The target was an Smr domain-containing protein from Eubacteriales, and the sequence used may be just one domain of it.

Target sequence: MINRMDRVKRYGLDLSVDIHGMRAYAARCLLVQLLPLAARDRDAKVLIVIHGFHSGTVLRDMVRKELKSPFIKERRPGMTDGQTILVLNKKKQGPYL

The binder, an antibody Fv, started as: VH: EVQLVESGGGLVQPKGSLKLSCAASGFTFSDHSMNWVRQAPGKGLEWVARIFIEDDGYVTYYADSVKDRFTISRDDSQSMLYLQMNNLKTEDTAMYYCVRGDFDYWGQGTSVTVSS VL: DIQMTQSPASLSASVGETVTITCRASGNIGINLAWFQQKQGKSPQLLVYNVDNLADGVPSRFSGSGSGTQYSLKINSLQPEDFGSYYCQHPNRSSTTFGGGTKLEIK

In silico complex, binder last:
Amino acid sequence: MINRMDRVKRYGLDLSVDIHGMRAYAARCLLVQLLPLAARDRDAKVLIVIHGFHSGTVLRDMVRKELKSPFIKERRPGMTDGQTILVLNKKKQGPYL
Amino acid sequence: EVQLVESGGGLVQPKGSLKLSCAASGFTFSDHSMNWVRQAPGKGLEWVARIFIEDDGYVTYYADSVKDRFTISRDDSQSMLYLQMNNLKTEDTAMYYCVRGDFDYWGQGTSVTVSS
Amino acid sequence: DIQMTQSPASLSASVGETVTITCRASGNIGINLAWFQQKQGKSPQLLVYNVDNLADGVPSRFSGSGSGTQYSLKINSLQPEDFGSYYCQHPNRSSTTFGGGTKLEIK
């Protein structure tokens, strides 16, 4: 379990996490840990994942195509290629990490 | 090294047409959305058009000022971006930049002058 | 579409001063705000993305901040190489807008 919660920020009512520069394994672990917490957040409707815009697509593809979580309702491309919007499944009830 | 090289600019009369090209190298072109941005002499930056990747269905978007006159397209096999400009107006006079989707890399630009 | 209003249009400052350039959006844009520097005769270069993330190679004297509709670029300890034009940008999938620009001149 990788704990990089220092990369999580509140932006307006929603949450963001900056995974750029992380190895894909560590980034996946952080997102798996974060998603149930984000889904339980009173205000957040989305988690904005900042995965970068300077090098390869490994993190983007992991977030957009590979990551599985019951707390993701929908995945949308972000406003830029370097971000992805995870629409939170607020109806999911799971254990907190 | 990421490189974006624009070409096809020049002097054209009003109502004329030009096709701009951008040759991309140093990255996997098909993984990135692409933009055209223009700058009129002495003026600020104006976004013109964007084309997304195959996974997004090659969706395109245009600024209202160029909609129905300009067509953005791409050829992923040749790593080329294009802008077909029809029915040109003097207001289209600008330096035209090829820009990678996250606006992180810009070409040097190609100059278009629309004048009688 | 979101309109970006940038101020001031021009600014004169001395080396070593701290300057702030502001950008106001016509609606809530959240994290989707970037800053660019353009030196005369050159292409724009990305400085800041997602409000407060410095692009690679950008000196730490640059910083971005803001939320909602009000955003700022701050340049601490202004250097001679910092003079030029600055633009804020709201990147959006279907419509991307730039602020009108700020010309920063060294006294």

The site spanned strand residues including K9, Y11, D18, I48, I50 and Q83, loop residues including H20, F53 and G78 to G82, and helix residues T57, R60 and K65. Binder residues below are marked heavy or light and numbered sequentially along each chain, while the others belong to the target. All structures and outcomes here were predicted by modeling, and none was tested at the bench.

## Heavy F103Y

Heavy F103, in CDR-H3, had no steady contact with the target. Calculations indicated that F103Y was neutral toward complex formation. The tyrosine made no steady contact either, so its added hydroxyl apparently had nothing to offer the target. The starting design remained the current lead.

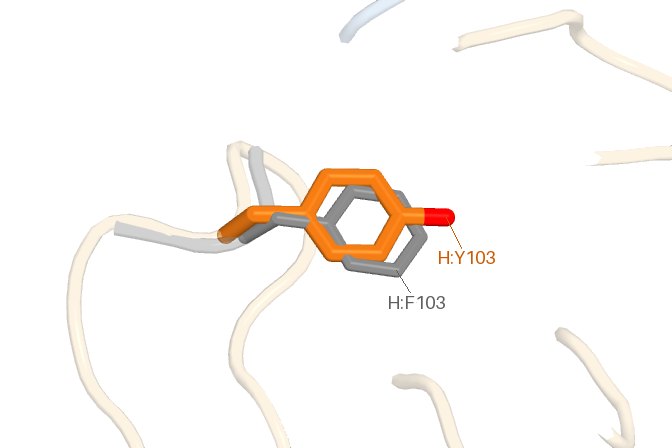
Heavy F103Y, with no target residue near enough to draw; close-ups show the old side chain in gray, the new one in orange and target residues in blue. Dashes in these pictures mark polar contacts in a single prediction; the text goes by what most predictions agree on, which may be fewer bonds.

## Light N53I

Light N53, in CDR-L2, hydrogen-bonded to D18. With N53I, predicted affinity went up. Isoleucine gave up that bond but packed against D18 and I50, and light D56 picked up a hydrogen bond to H54. Covering the nonpolar I50 was probably worth more than a polar bond that water could replace. This variant became the current lead.

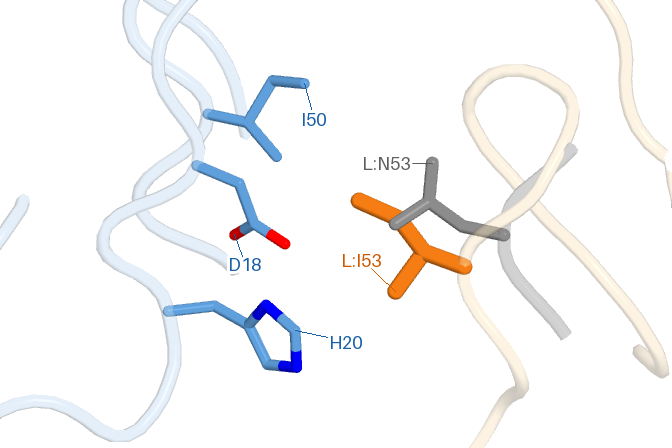
Light N53I beside target D18, H20 and I50.

## Heavy S33N

Heavy S33, in CDR-H1, hydrogen-bonded to D81 through both its backbone and its side chain. The S33N variant was predicted to be a weaker binder than the current lead. Asparagine still bonded to D81 and rested against it, but the backbone bond was gone, as was the light D56 bond to H54. The longer side chain likely spoiled a close fit, and serine stayed.

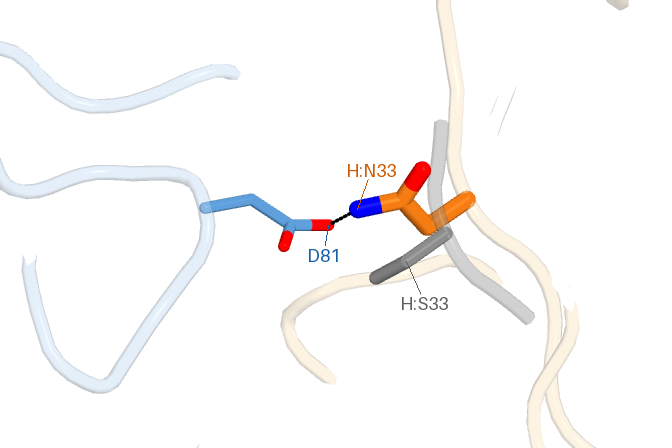
Heavy S33N beside target D81.

## Light N92L

Light N92, in CDR-L3, lay against M79. The computed verdict on N92L was impaired binding, so it was dropped. Leucine also lay against M79, and light D56 gained packing on H54. Leucine beside methionine looks reasonable on paper, and these contacts did not explain the loss.

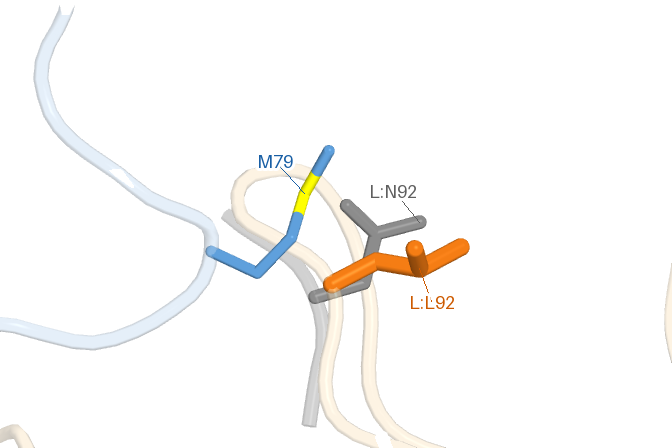
Light N92L beside target M79.

## Light Y49F and light P91M

Light Y49, a framework residue, only grazed H20 and I50, while light P91 in CDR-L3 sat against T80. Modeling suggested that the binder lost affinity with Y49F and P91M together. The phenylalanine packed against H20 and the methionine against T80, but light N50 lost its hydrogen bond to Q83. That loss may have mattered, though neither mutation could be singled out. Neither was kept.

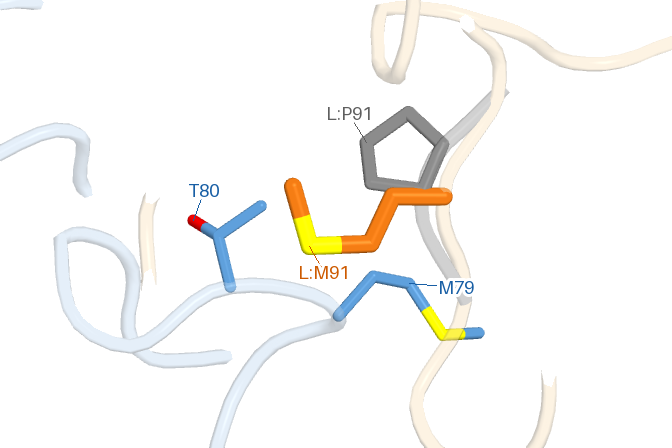
Light P91M beside target M79 and T80.

## Heavy D102I and light I53N

Heavy D102, in CDR-H3, touched T80 and D81 and hydrogen-bonded to the backbone of D81 and G82, despite sharing a negative charge with D81. Light I53 packed against D18 and I50. Calculations indicated that D102I combined with the I53N reversion disfavored complex formation.

Heavy I102 contacted F53 and D81 without the backbone bonds, light N53 only brushed D18 and H20, and the light N50 bond to Q83 disappeared. Undoing a helpful mutation could have explained the decline, so this said little about D102I itself. The current lead stood.

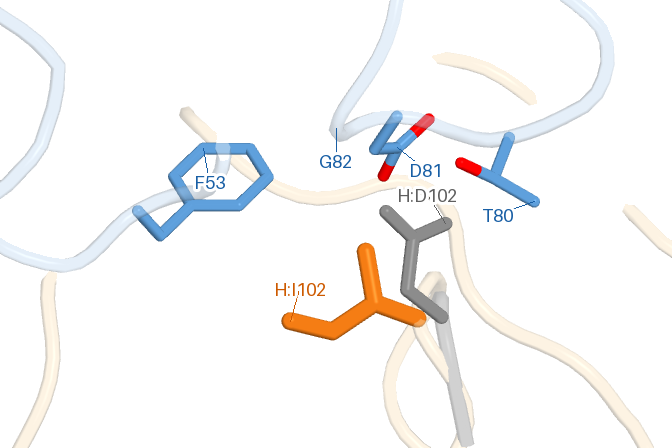
Heavy D102I beside target F53, T80, D81 and G82.

## Heavy G101N

Heavy G101, in CDR-H3, made only glancing contact with D81. Predicted affinity went down with G101N. Asparagine pressed against D81 and heavy D104 reached H54, while light D56 lost its bond to H54. A side chain here may have crowded D81 or restricted a backbone shape that glycine allowed, and glycine was retained.

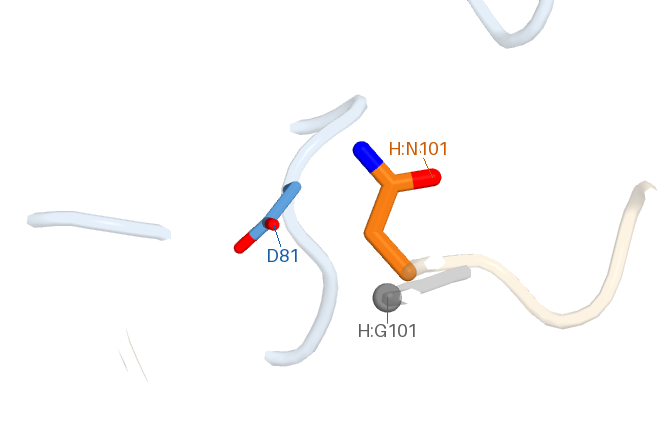
Heavy G101N beside target D81.

## Heavy S33G

This mutation removed the side chain of heavy S33, which held D81 with its hydroxyl as well as its backbone. The S33G variant was predicted to be a much weaker binder and was discarded. It gave no reliable bound structure to inspect. Taken with S33N, it suggested that this spot needed a hydrogen-bonding side chain of about serine's size.

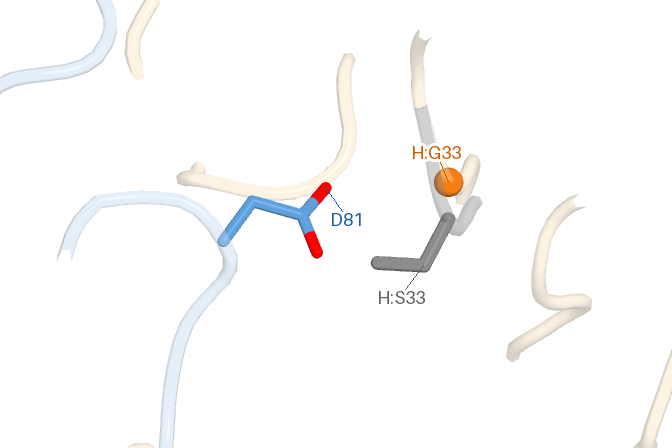
Heavy S33G beside target D81.

## Heavy F103Y and light V51Y

Heavy F103 still lacked steady target contact, and light V51 in CDR-L2 rested on Y11. The computed verdict on F103Y plus V51Y was greatly improved binding.

Light Y51 stayed on Y11, and heavy Y103 again made no steady contact. Elsewhere, the light S67 backbone bonded to Y11, heavy R50 bonded to the M79 backbone and light L46 met F53, while light D52 lost a bond to Y11. Since F103Y alone had been neutral earlier, V51Y was the likelier cause, perhaps because a ring offered Y11 a broader surface than valine. It was never tried alone, however. Both mutations entered the current lead.

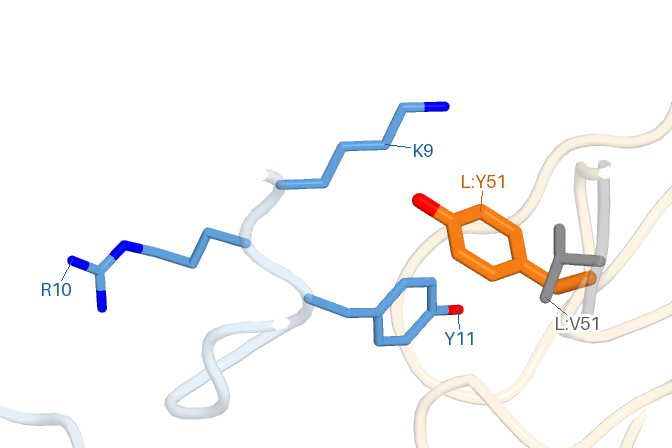
Light V51Y beside target K9, R10 and Y11.

## Light D56E

Light D56, in CDR-L2, by now only skimmed H54. Modeling suggested that the binder retained its affinity upon D56E. Glutamate skimmed H54 too, and a salt bridge appeared elsewhere between heavy D31 and R60. Lengthening an acid at the fringe of the interface seemed to matter little, and the current lead was unchanged.

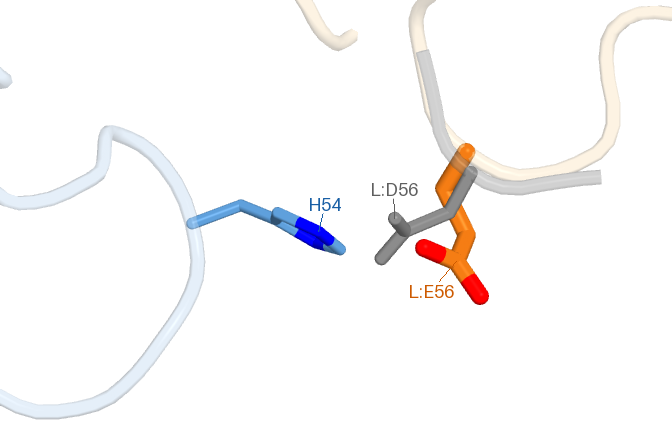
Light D56E beside target H54.

## Light I31V and light P91A

Light I31, in CDR-L1, nestled against Y11, I48 and I50, and light P91 touched T80. Calculations indicated that I31V with P91A strongly disfavored complex formation. No dependable pose emerged. Both mutations trimmed nonpolar side chains at the interface, but this variant could not separate their effects, and it was set aside.

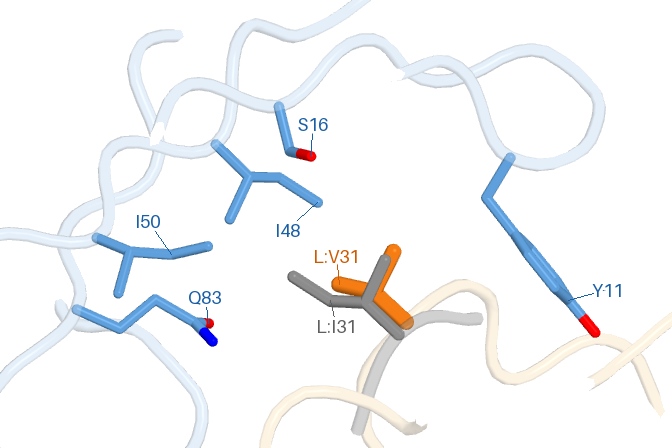
Light I31V, from the double mutant, beside target Y11, S16, I48, I50 and Q83.

## Light I31V

Here light I31, the partner of Y11, I48 and I50, was shortened with P91 left in place. Predicted affinity fell sharply with I31V alone. Valine barely reached Y11, S16, I48 and Q83, and no longer packed on I50. Losing just a methylene group apparently left this hydrophobic patch underfilled. That was enough to account for the preceding result, leaving the effect of P91A unknown. Isoleucine stayed.

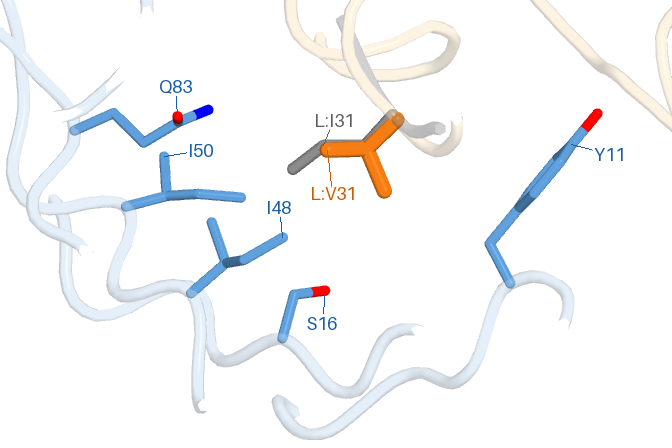
Light I31V beside target Y11, S16, I48, I50 and Q83.

## Light N92I

Light N92, resting against M79, was next replaced with a beta-branched residue. The N92I variant was predicted to bind far more weakly than the current lead and was not kept. Isoleucine maintained the M79 contact and light S67 gained packing on Y11, but light R93 lost its contact with M79. As leucine had also done worse, asparagine's polarity or backbone preferences may have helped shape CDR-L3.

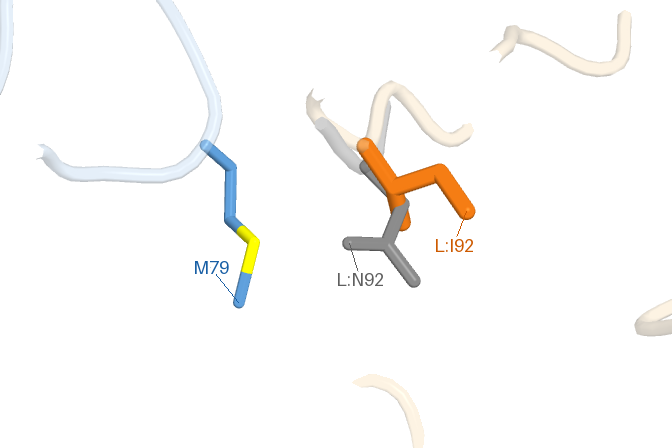
Light N92I beside target M79.

## Heavy D102L

Heavy D102 now touched F53, T80 and D81, and still bonded to the backbone of D81 and G82. The computed verdict on D102L was equivalent binding. Leucine contacted F53 and D81 without those bonds. Heavy H32 also met F53, while heavy D104, light L46 and light Y49 lost contact with it. Relief from charge repulsion with D81 may have offset the missing bonds. The current lead kept its aspartate.

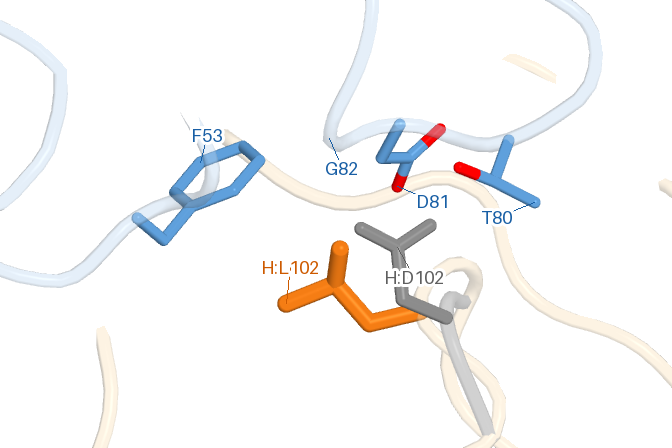
Heavy D102L beside target F53, T80, D81 and G82.

## Light N50F

Light N50, in CDR-L2, packed against I50 and hydrogen-bonded to Q83. Modeling suggested a large loss of affinity upon N50F, and no trustworthy complex was obtained. Phenylalanine could not supply the side-chain hydrogen bond and was probably too bulky for the space, so asparagine remained.

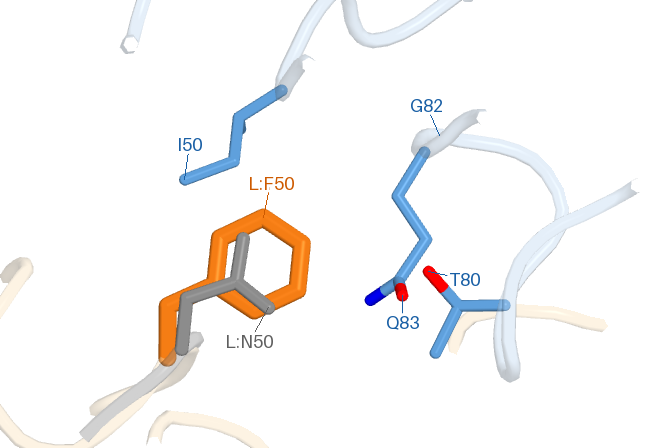
Light N50F beside target I50, T80, G82 and Q83.

## Light Y51W

Light Y51 lay against Y11. Calculations indicated that Y51W favored complex formation. Tryptophan kept the Y11 contact and extended to K9, which light D52 now also packed against. Heavy H32 gained contact with F53, while heavy D102 lost F53 and T80 and heavy D104 lost F53. The larger ring plausibly covered both Y11 and the aliphatic stem of K9. This variant became the current lead.

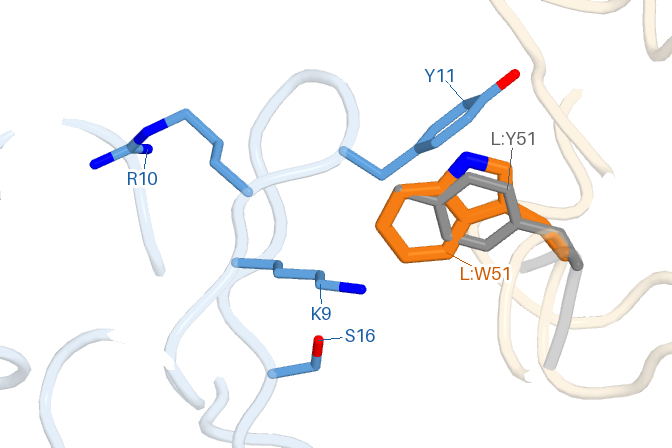
Light Y51W beside target K9, R10, Y11 and S16.

## The best design

The best design carried heavy F103Y, light V51W and light N53I. It was predicted to bind far better than the starting Fv, with a confidently modeled interface.

Final sequence: VH: EVQLVESGGGLVQPKGSLKLSCAASGFTFSDHSMNWVRQAPGKGLEWVARIFIEDDGYVTYYADSVKDRFTISRDDSQSMLYLQMNNLKTEDTAMYYCVRGDYDYWGQGTSVTVSS VL: DIQMTQSPASLSASVGETVTITCRASGNIGINLAWFQQKQGKSPQLLVYNWDILADGVPSRFSGSGSGTQYSLKINSLQPEDFGSYYCQHPNRSSTTFGGGTKLEIK

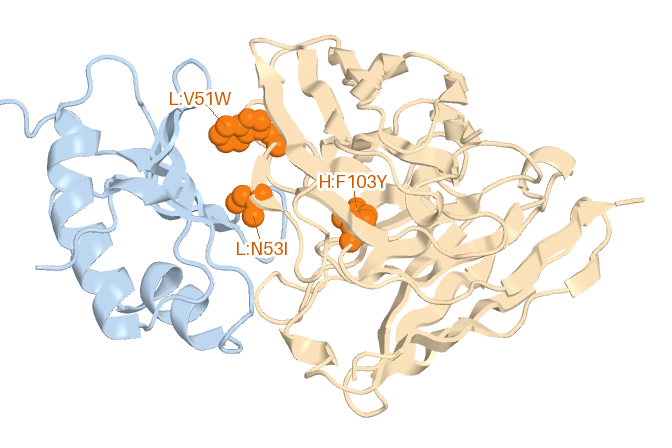
The whole final complex, with the target in pale blue, the binder in pale orange and side chains that differ from the start as orange spheres.

## What this target wanted

On the target's strands, the predictions favored generous nonpolar coverage: isoleucine at light 31 against Y11, I48 and I50, isoleucine at light 53 against D18 and I50, and a large aromatic at light 51, preferably tryptophan, over K9 and Y11.

From M79 to Q83, they favored compact residues and well-placed polar groups. That meant serine at heavy 33 for D81, glycine at heavy 101, and asparagine at light 50 for Q83 and at light 92 beside M79. Heavy R50 and light N32 also made polar contacts there but were never varied. Heavy 102 accepted aspartate or leucine, and conservative swaps at heavy 103 and light 56 made little difference on their own.

The predictions argued against shortening light I31, replacing heavy S33 with glycine or asparagine, crowding heavy 101, and putting bulky hydrophobic residues at light 50 or 92.